Side-chain preferences of a minibinder against a predicted CoA-binding protein

A leucine projecting from a helix sat at the centre of the modelled site on the target, a predicted CoA-binding protein from Chthonomonas. Variants of an 81-residue minibinder were ranked against this target. All structures were computed rather than measured, as was the effect of each mutation, which was judged from the predicted interface.

Target sequence: MSLRALAEQVLHKKRFALCGDGTKDDALFQLYRQLKTAGYRVYLVHPQQNELDGDPAYPSLDNIADPLDCVVVATSPEKALEIIRIAGHLKIPYLWLQPGSESLAALNLARYFGSQAIVGYDLKELLQWHQQQPMAS

Starting binder: SLRASVARRAKEAVDTVKKENADDVAFAEKMVADAKAAGASDAEVQETKDDIADFMRIVVPRKQRALGKELRSLREELENN

Predicted structure:
């Protein structure tokens, strides 16, 4: 399966965590809102933010009681490694590494935990593309 | 000053991509060495090499294009102010 086909498969899942590291929050919060608008169940993970738009935000992935399909990582490459480890212990099947979080070490660590990682695709851009065109169910 | 701010931001952008690329190259060498040390077959080592090549083919050019776009934006900021 190509990375594009994997990315498209993951867009059909519903339960997402979105992880930031306290940098580039404008882009992070915009992506959060895009996911909400697109109908995803998204949980924000952020080191300082306690809520966004009336929904709770969480300091760590493991504070989210609901099961997750995908963790979207929008951090530095170094912080991404920490998040991948937590996601691996929680047995979350998919990781989406946003531009700026990608590294070969992160891909290898995801592989070690049996998670499937998406690199090379910006979730914001793919969501925008699909919002302008009907998606097949 | 604006010129100093733009120069600093441009240098930081270039240095970040350069460091990330160097870190990925170093890690690629480690991945292959670790596979061999763990007794992986020639086919498994080749699969590791193929995964590395796919990552480099997809991610590295995108980082370079994004850097080019950022540097053009910084140059435009300087020219317009």

In the starting model, target L104 was surrounded by D24, F27 and M31 from binder helix 1 and by I52 and F55 from helix 2. Further along helix 2, V59 and R62 reached the target loops carrying P99, E102, V119 and G120. Each step was made from, and compared with, the best design so far, called the template.

Step 1. D24→F, in binder helix 1, had a large negative predicted effect. The aspartate had rested against target S103 and L104 and formed a hydrogen bond with the L104 backbone. Phenylalanine cannot make that bond and needs more room, either of which may explain why the variant could not be placed reliably on the target.

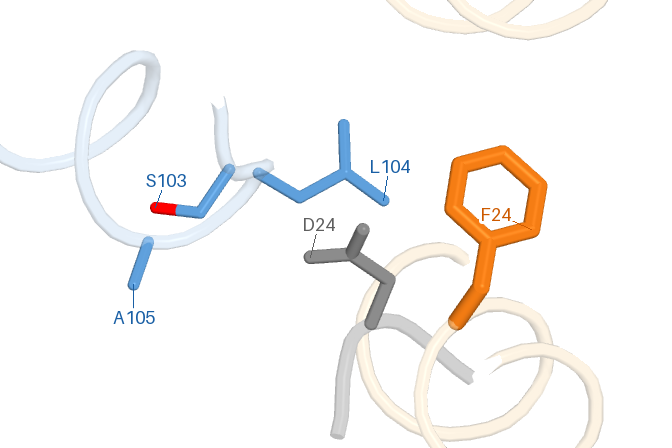
Binder mutation D24→F beside target S103, L104 and A105, with the old side chain in gray, the new one in orange and target residues in blue. Throughout, dashed lines are the polar contacts of just the one model drawn; the text counts only contacts that most of the models share.

Step 2. For K63→M in helix 2, the predicted effect was also strongly negative. The lysine had only grazed target E102, yet the variant had no dependable binding mode. Losing a positive charge near a glutamate may have mattered, but so faint a contact did not explain the size of the effect.

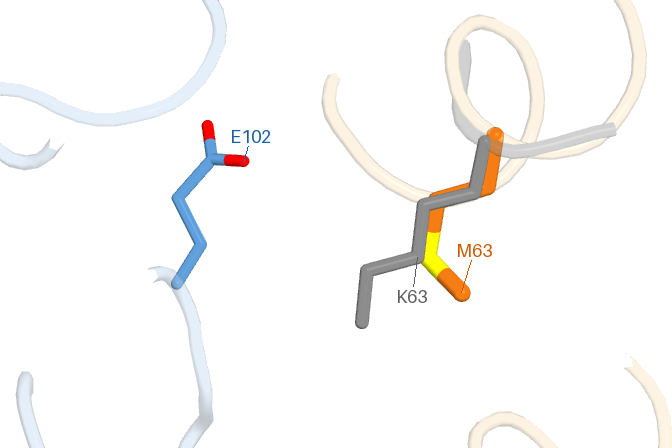
Binder mutation K63→M near target E102.

Step 3. R62→F in helix 2 produced a large positive predicted effect, and this variant became the template. The arginine had touched target P99 and G120. The phenylalanine kept both and added E102, V119 and Y121, suggesting that a flat, nonpolar ring suited these loops better than a flexible, charged chain. Elsewhere, binder I58 gained contact with target V119 as binder F55 lost it, and binder K63 settled against target E102.

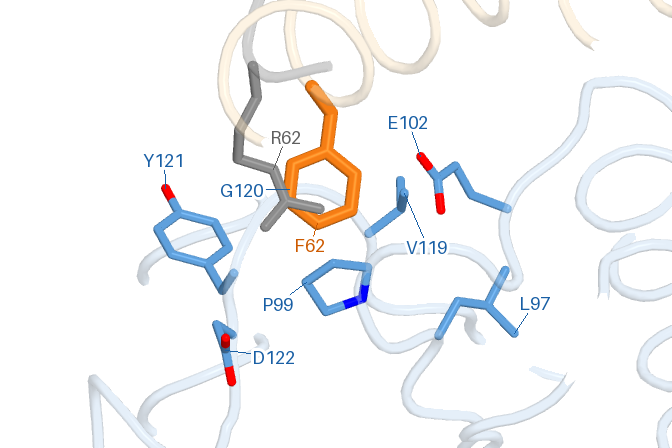
Binder mutation R62→F among target P99, E102, V119, G120 and Y121.

Step 4. The predicted effect of F62→M was negative. Methionine still reached target P99, E102 and G120 but gave up V119 and Y121. Nonpolar character alone therefore seemed insufficient, and the breadth of the ring probably helped it span the loops.

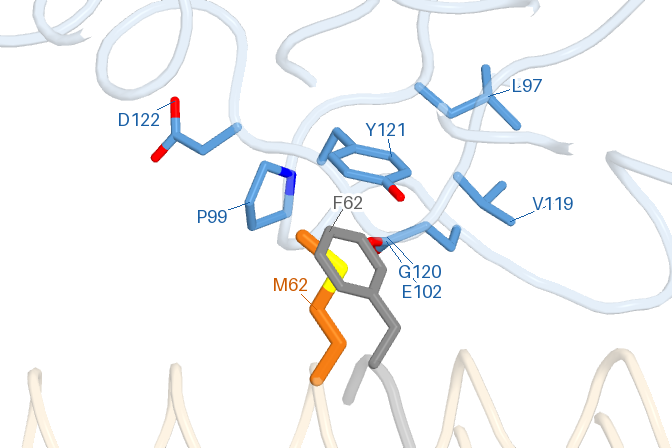
Binder mutation F62→M with target P99, E102, V119, G120 and Y121.

Step 5. Together, I52→V and F55→M in helix 2 had a strongly negative predicted effect. In the template, both residues lay against target L104, and F55 also met target L107 and N108. The variant's position on the target was uncertain. Both mutations may have thinned the nonpolar cover around L104, but this step could not separate their contributions.

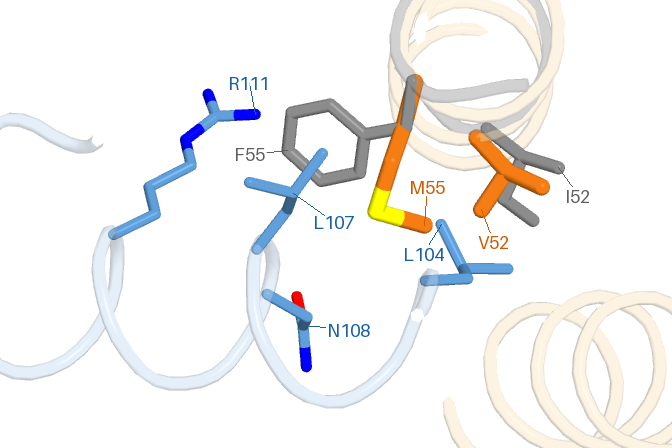
Binder mutations I52→V and F55→M, overlaid on the template's pose, with target L104, L107, N108 and R111.

Step 6. F55→V alone carried a large negative predicted effect. No reliable complex emerged, so any new contacts were unknown. A short, branched valine probably could not cover the stretch of target helix, from L104 to L107 and N108, that the ring had covered.

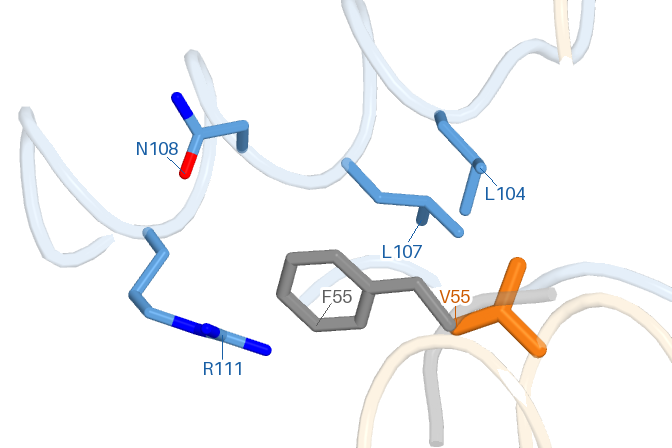
Binder mutation F55→V facing target L104, L107, N108 and R111.

Step 7. When F27→L in helix 1 was combined with M56→I in helix 2, the predicted effect was strongly negative. L27 retained target L104 and A105 but no longer reached N108, and I56 did not sustain the methionine's contact with L104. Binder D24 also lost contact with target S103. A new contact between binder F62 and target D122 did not compensate, nor did the separation of binder D23 from the like-charged target E78. The loss plausibly reflected a looser fit around the target helix.

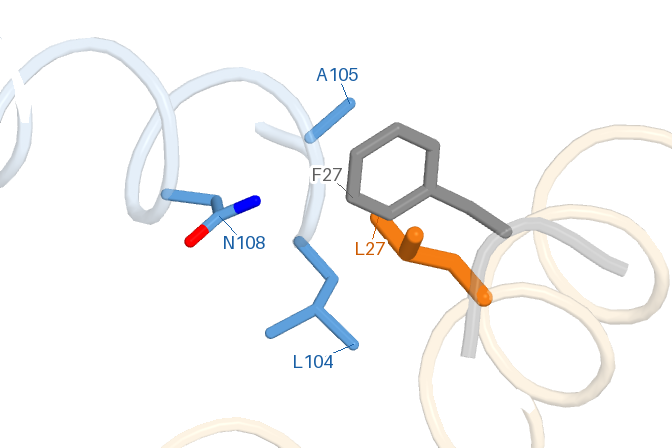
Binder mutation F27→L beside target L104, A105 and N108.

Step 8. On its own, M56→I had a negative predicted effect. Contact with target L104 again lapsed, probably because isoleucine branches near the backbone and lacks methionine's reach. The penalty was milder than in step 7, implying that F27→L had added to the loss there.

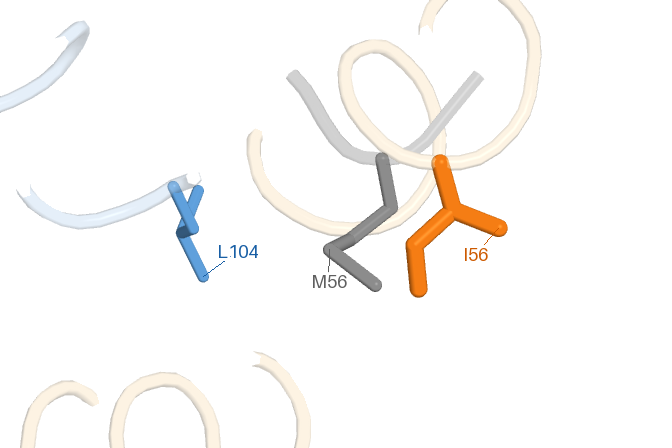
Binder mutation M56→I near target L104.

Step 9. A large negative predicted effect followed F27→H. Like leucine, histidine stayed against target L104 and A105 but lost N108. Neither an aliphatic side chain nor a smaller, polar ring had reproduced the contacts of phenylalanine, which suggested a need for a large nonpolar surface here.

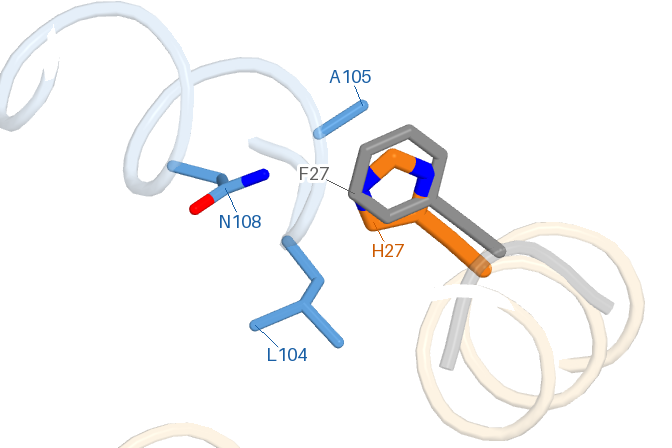
Binder mutation F27→H with target L104, A105 and N108.

Step 10. With F55→I, the predicted effect was strongly negative. The phenylalanine's fit against target L104, L107 and N108 gave way to a model with no trustworthy placement. Because isoleucine is also very hydrophobic, the result pointed to the ring's shape and reach, as valine had.

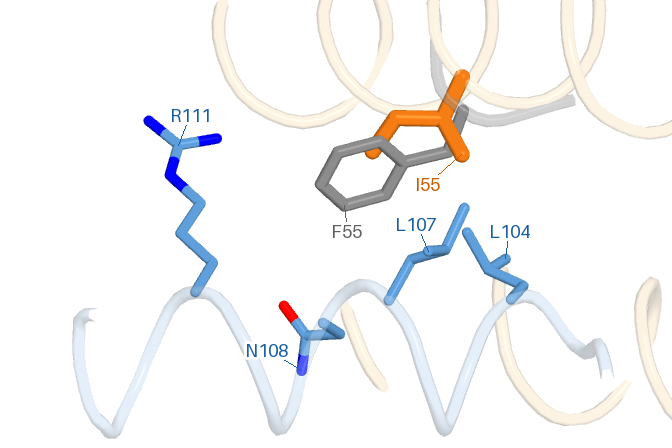
Binder mutation F55→I, superimposed on the template's pose, with target L104, L107, N108 and R111.

Step 11. Pairing M31→K in helix 1 with F62→Q in helix 2 gave a large negative predicted effect. M31 had lain against target L104 and N108, and F62 across the loops around P99 and Y121. The variant was not docked with any certainty. Polar groups in these packed positions would probably be costly to bury, although neither mutation was tested alone.

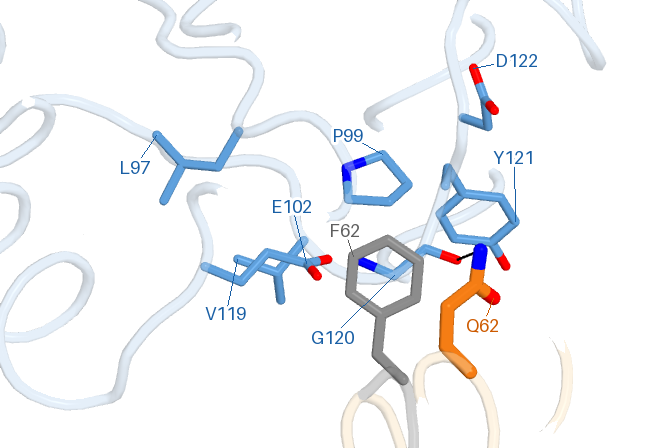
Binder mutation F62→Q among target P99, E102, V119, G120 and Y121.

Step 12. The joint predicted effect of V59→H and K63→I, both in helix 2, was strongly negative. In the template, V59 sat against target S103 and L107, while K63 lay along target E102 and formed a hydrogen bond with its backbone. Histidine may have crowded the valine's space, and an isoleucine side chain cannot donate a hydrogen bond. With both changes present and no well-defined complex, the cause remained open.

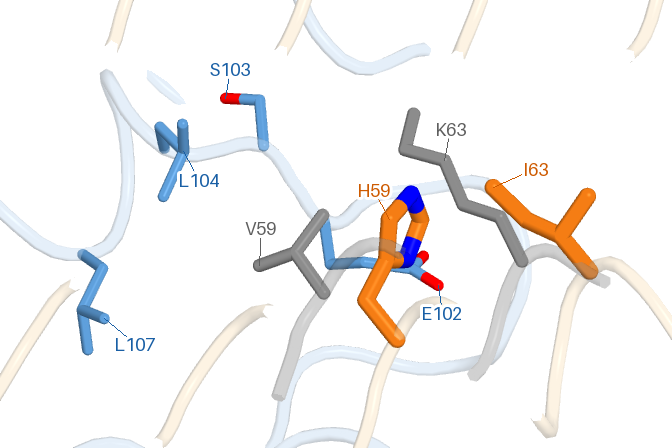
Binder mutations V59→H and K63→I near target E102, S103, L104 and L107.

Step 13. K19→Y in helix 1, made alongside F62→M, had a large negative predicted effect. The lysine's salt bridge to target E78 disappeared, and the tyrosine found no lasting partner. M62 touched only target P99 and G120, while binder I58 lost target L3 and binder K63 lost its packing against target E102. The drop exceeded that for F62→M alone, suggesting that the salt bridge had contributed.

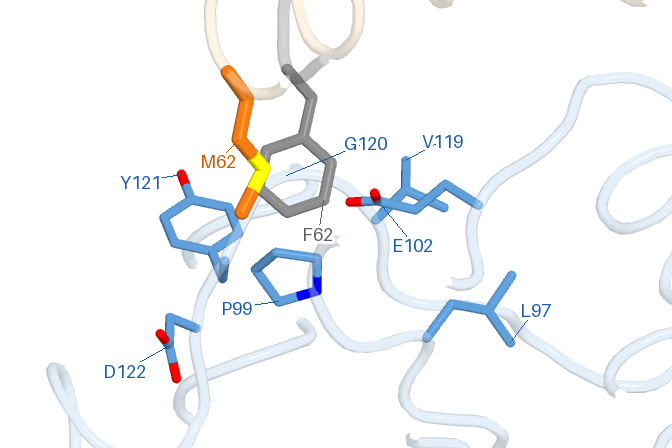
Binder mutation F62→M beside target P99, E102, V119, G120 and Y121.

Step 14. For M31→H with F55→W, the predicted effect was strongly negative. Both original residues had contacted target L104 and N108, and the variant's placement was unreliable. Tryptophan may have been too bulky, or histidine too polar and rigid to replace methionine. The pair did not show which was responsible.

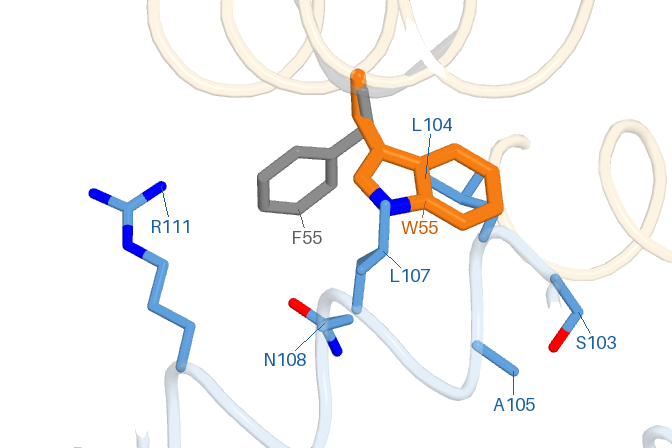
Binder mutation F55→W, overlaid on the template's pose, with target S103, L104, L107 and N108.

Step 15. I52→V by itself had a negative predicted effect. Isoleucine had packed against target L104, whereas valine, one carbon smaller, only brushed it, so even a small gap there appeared costly. The larger loss in step 5 implied that F55→M had carried a penalty of its own.

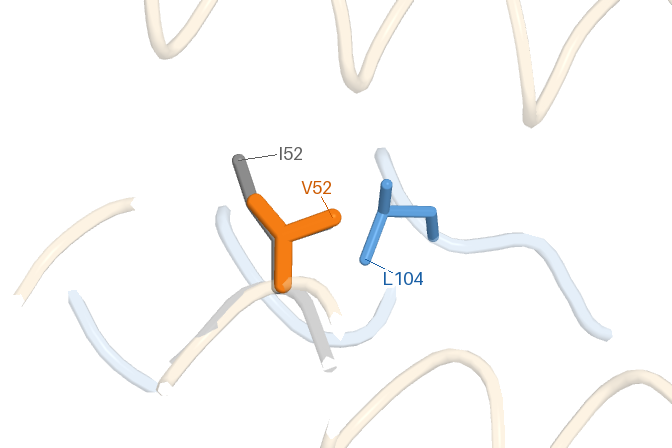
Binder mutation I52→V next to target L104.

Step 16. F55→Y and A66→Y, both in helix 2, together had a positive predicted effect, and both were kept. Y55 packed against target S103, L104 and L107, though no longer N108, and formed hydrogen bonds with the backbone of S103 and L104. Tyrosine preserves the six-membered ring while adding a hydroxyl suited to exposed backbone groups. Y66 rested on target P99, which the alanine had scarcely reached, and binder F62 lost contact with target E102. Either tyrosine, or both, could have supplied the gain.

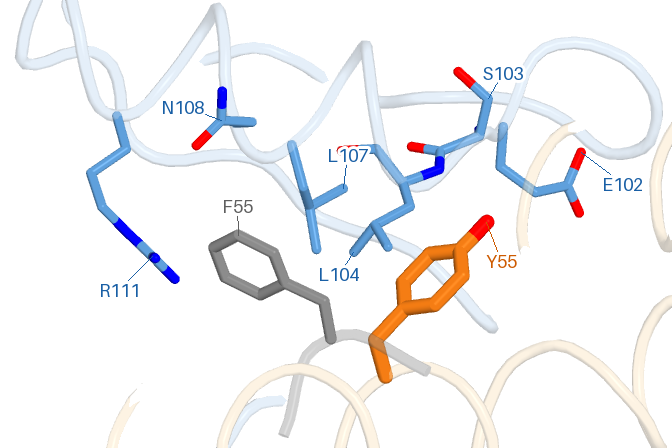
Binder mutation F55→Y with target S103, L104, L107 and N108.

The best design overall came from step 16. It carried F55→Y, R62→F and A66→Y, and its predicted interface was confident and ranked far above that of the starting binder.

Final binder: SLRASVARRAKEAVDTVKKENADDVAFAEKMVADAKAAGASDAEVQETKDDIADYMRIVVPFKQRYLGKELRSLREELENN

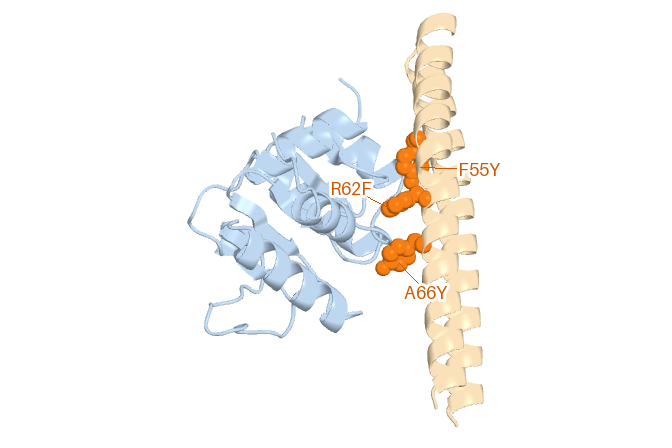
The whole final complex, with the target in pale blue, the binder in pale orange and the changed side chains Y55, F62 and Y66 as orange spheres.

The predictions favored a binder that enclosed target L104 and its helix with close-fitting, mostly nonpolar side chains: phenylalanine at binder position 27, isoleucine at 52, methionine at 56, and phenylalanine or tyrosine at 55. Binder M31 belonged to the same cluster, although it was varied only in pairs. Binder D24 and Y55 added hydrogen bonds to the target backbone in this stretch.

Over the target loops around P99, G120 and Y121, the predictions favored phenylalanine at binder position 62, the only single mutation with a positive effect, and lysine at 63 beside target E102. Binder V59 and Y66 extended this patch, with less direct support. At the edges of the final model, binder D51 formed a salt bridge with target R111, and binder R65 and K69 did so with target E125, but these positions went untested. The changes to avoid, as modelled, were smaller or shorter-reaching side chains around target L104, removal of the six-membered ring at binder position 27, 55 or 62, and hydrophobic replacements for binder D24, K63 and probably K19.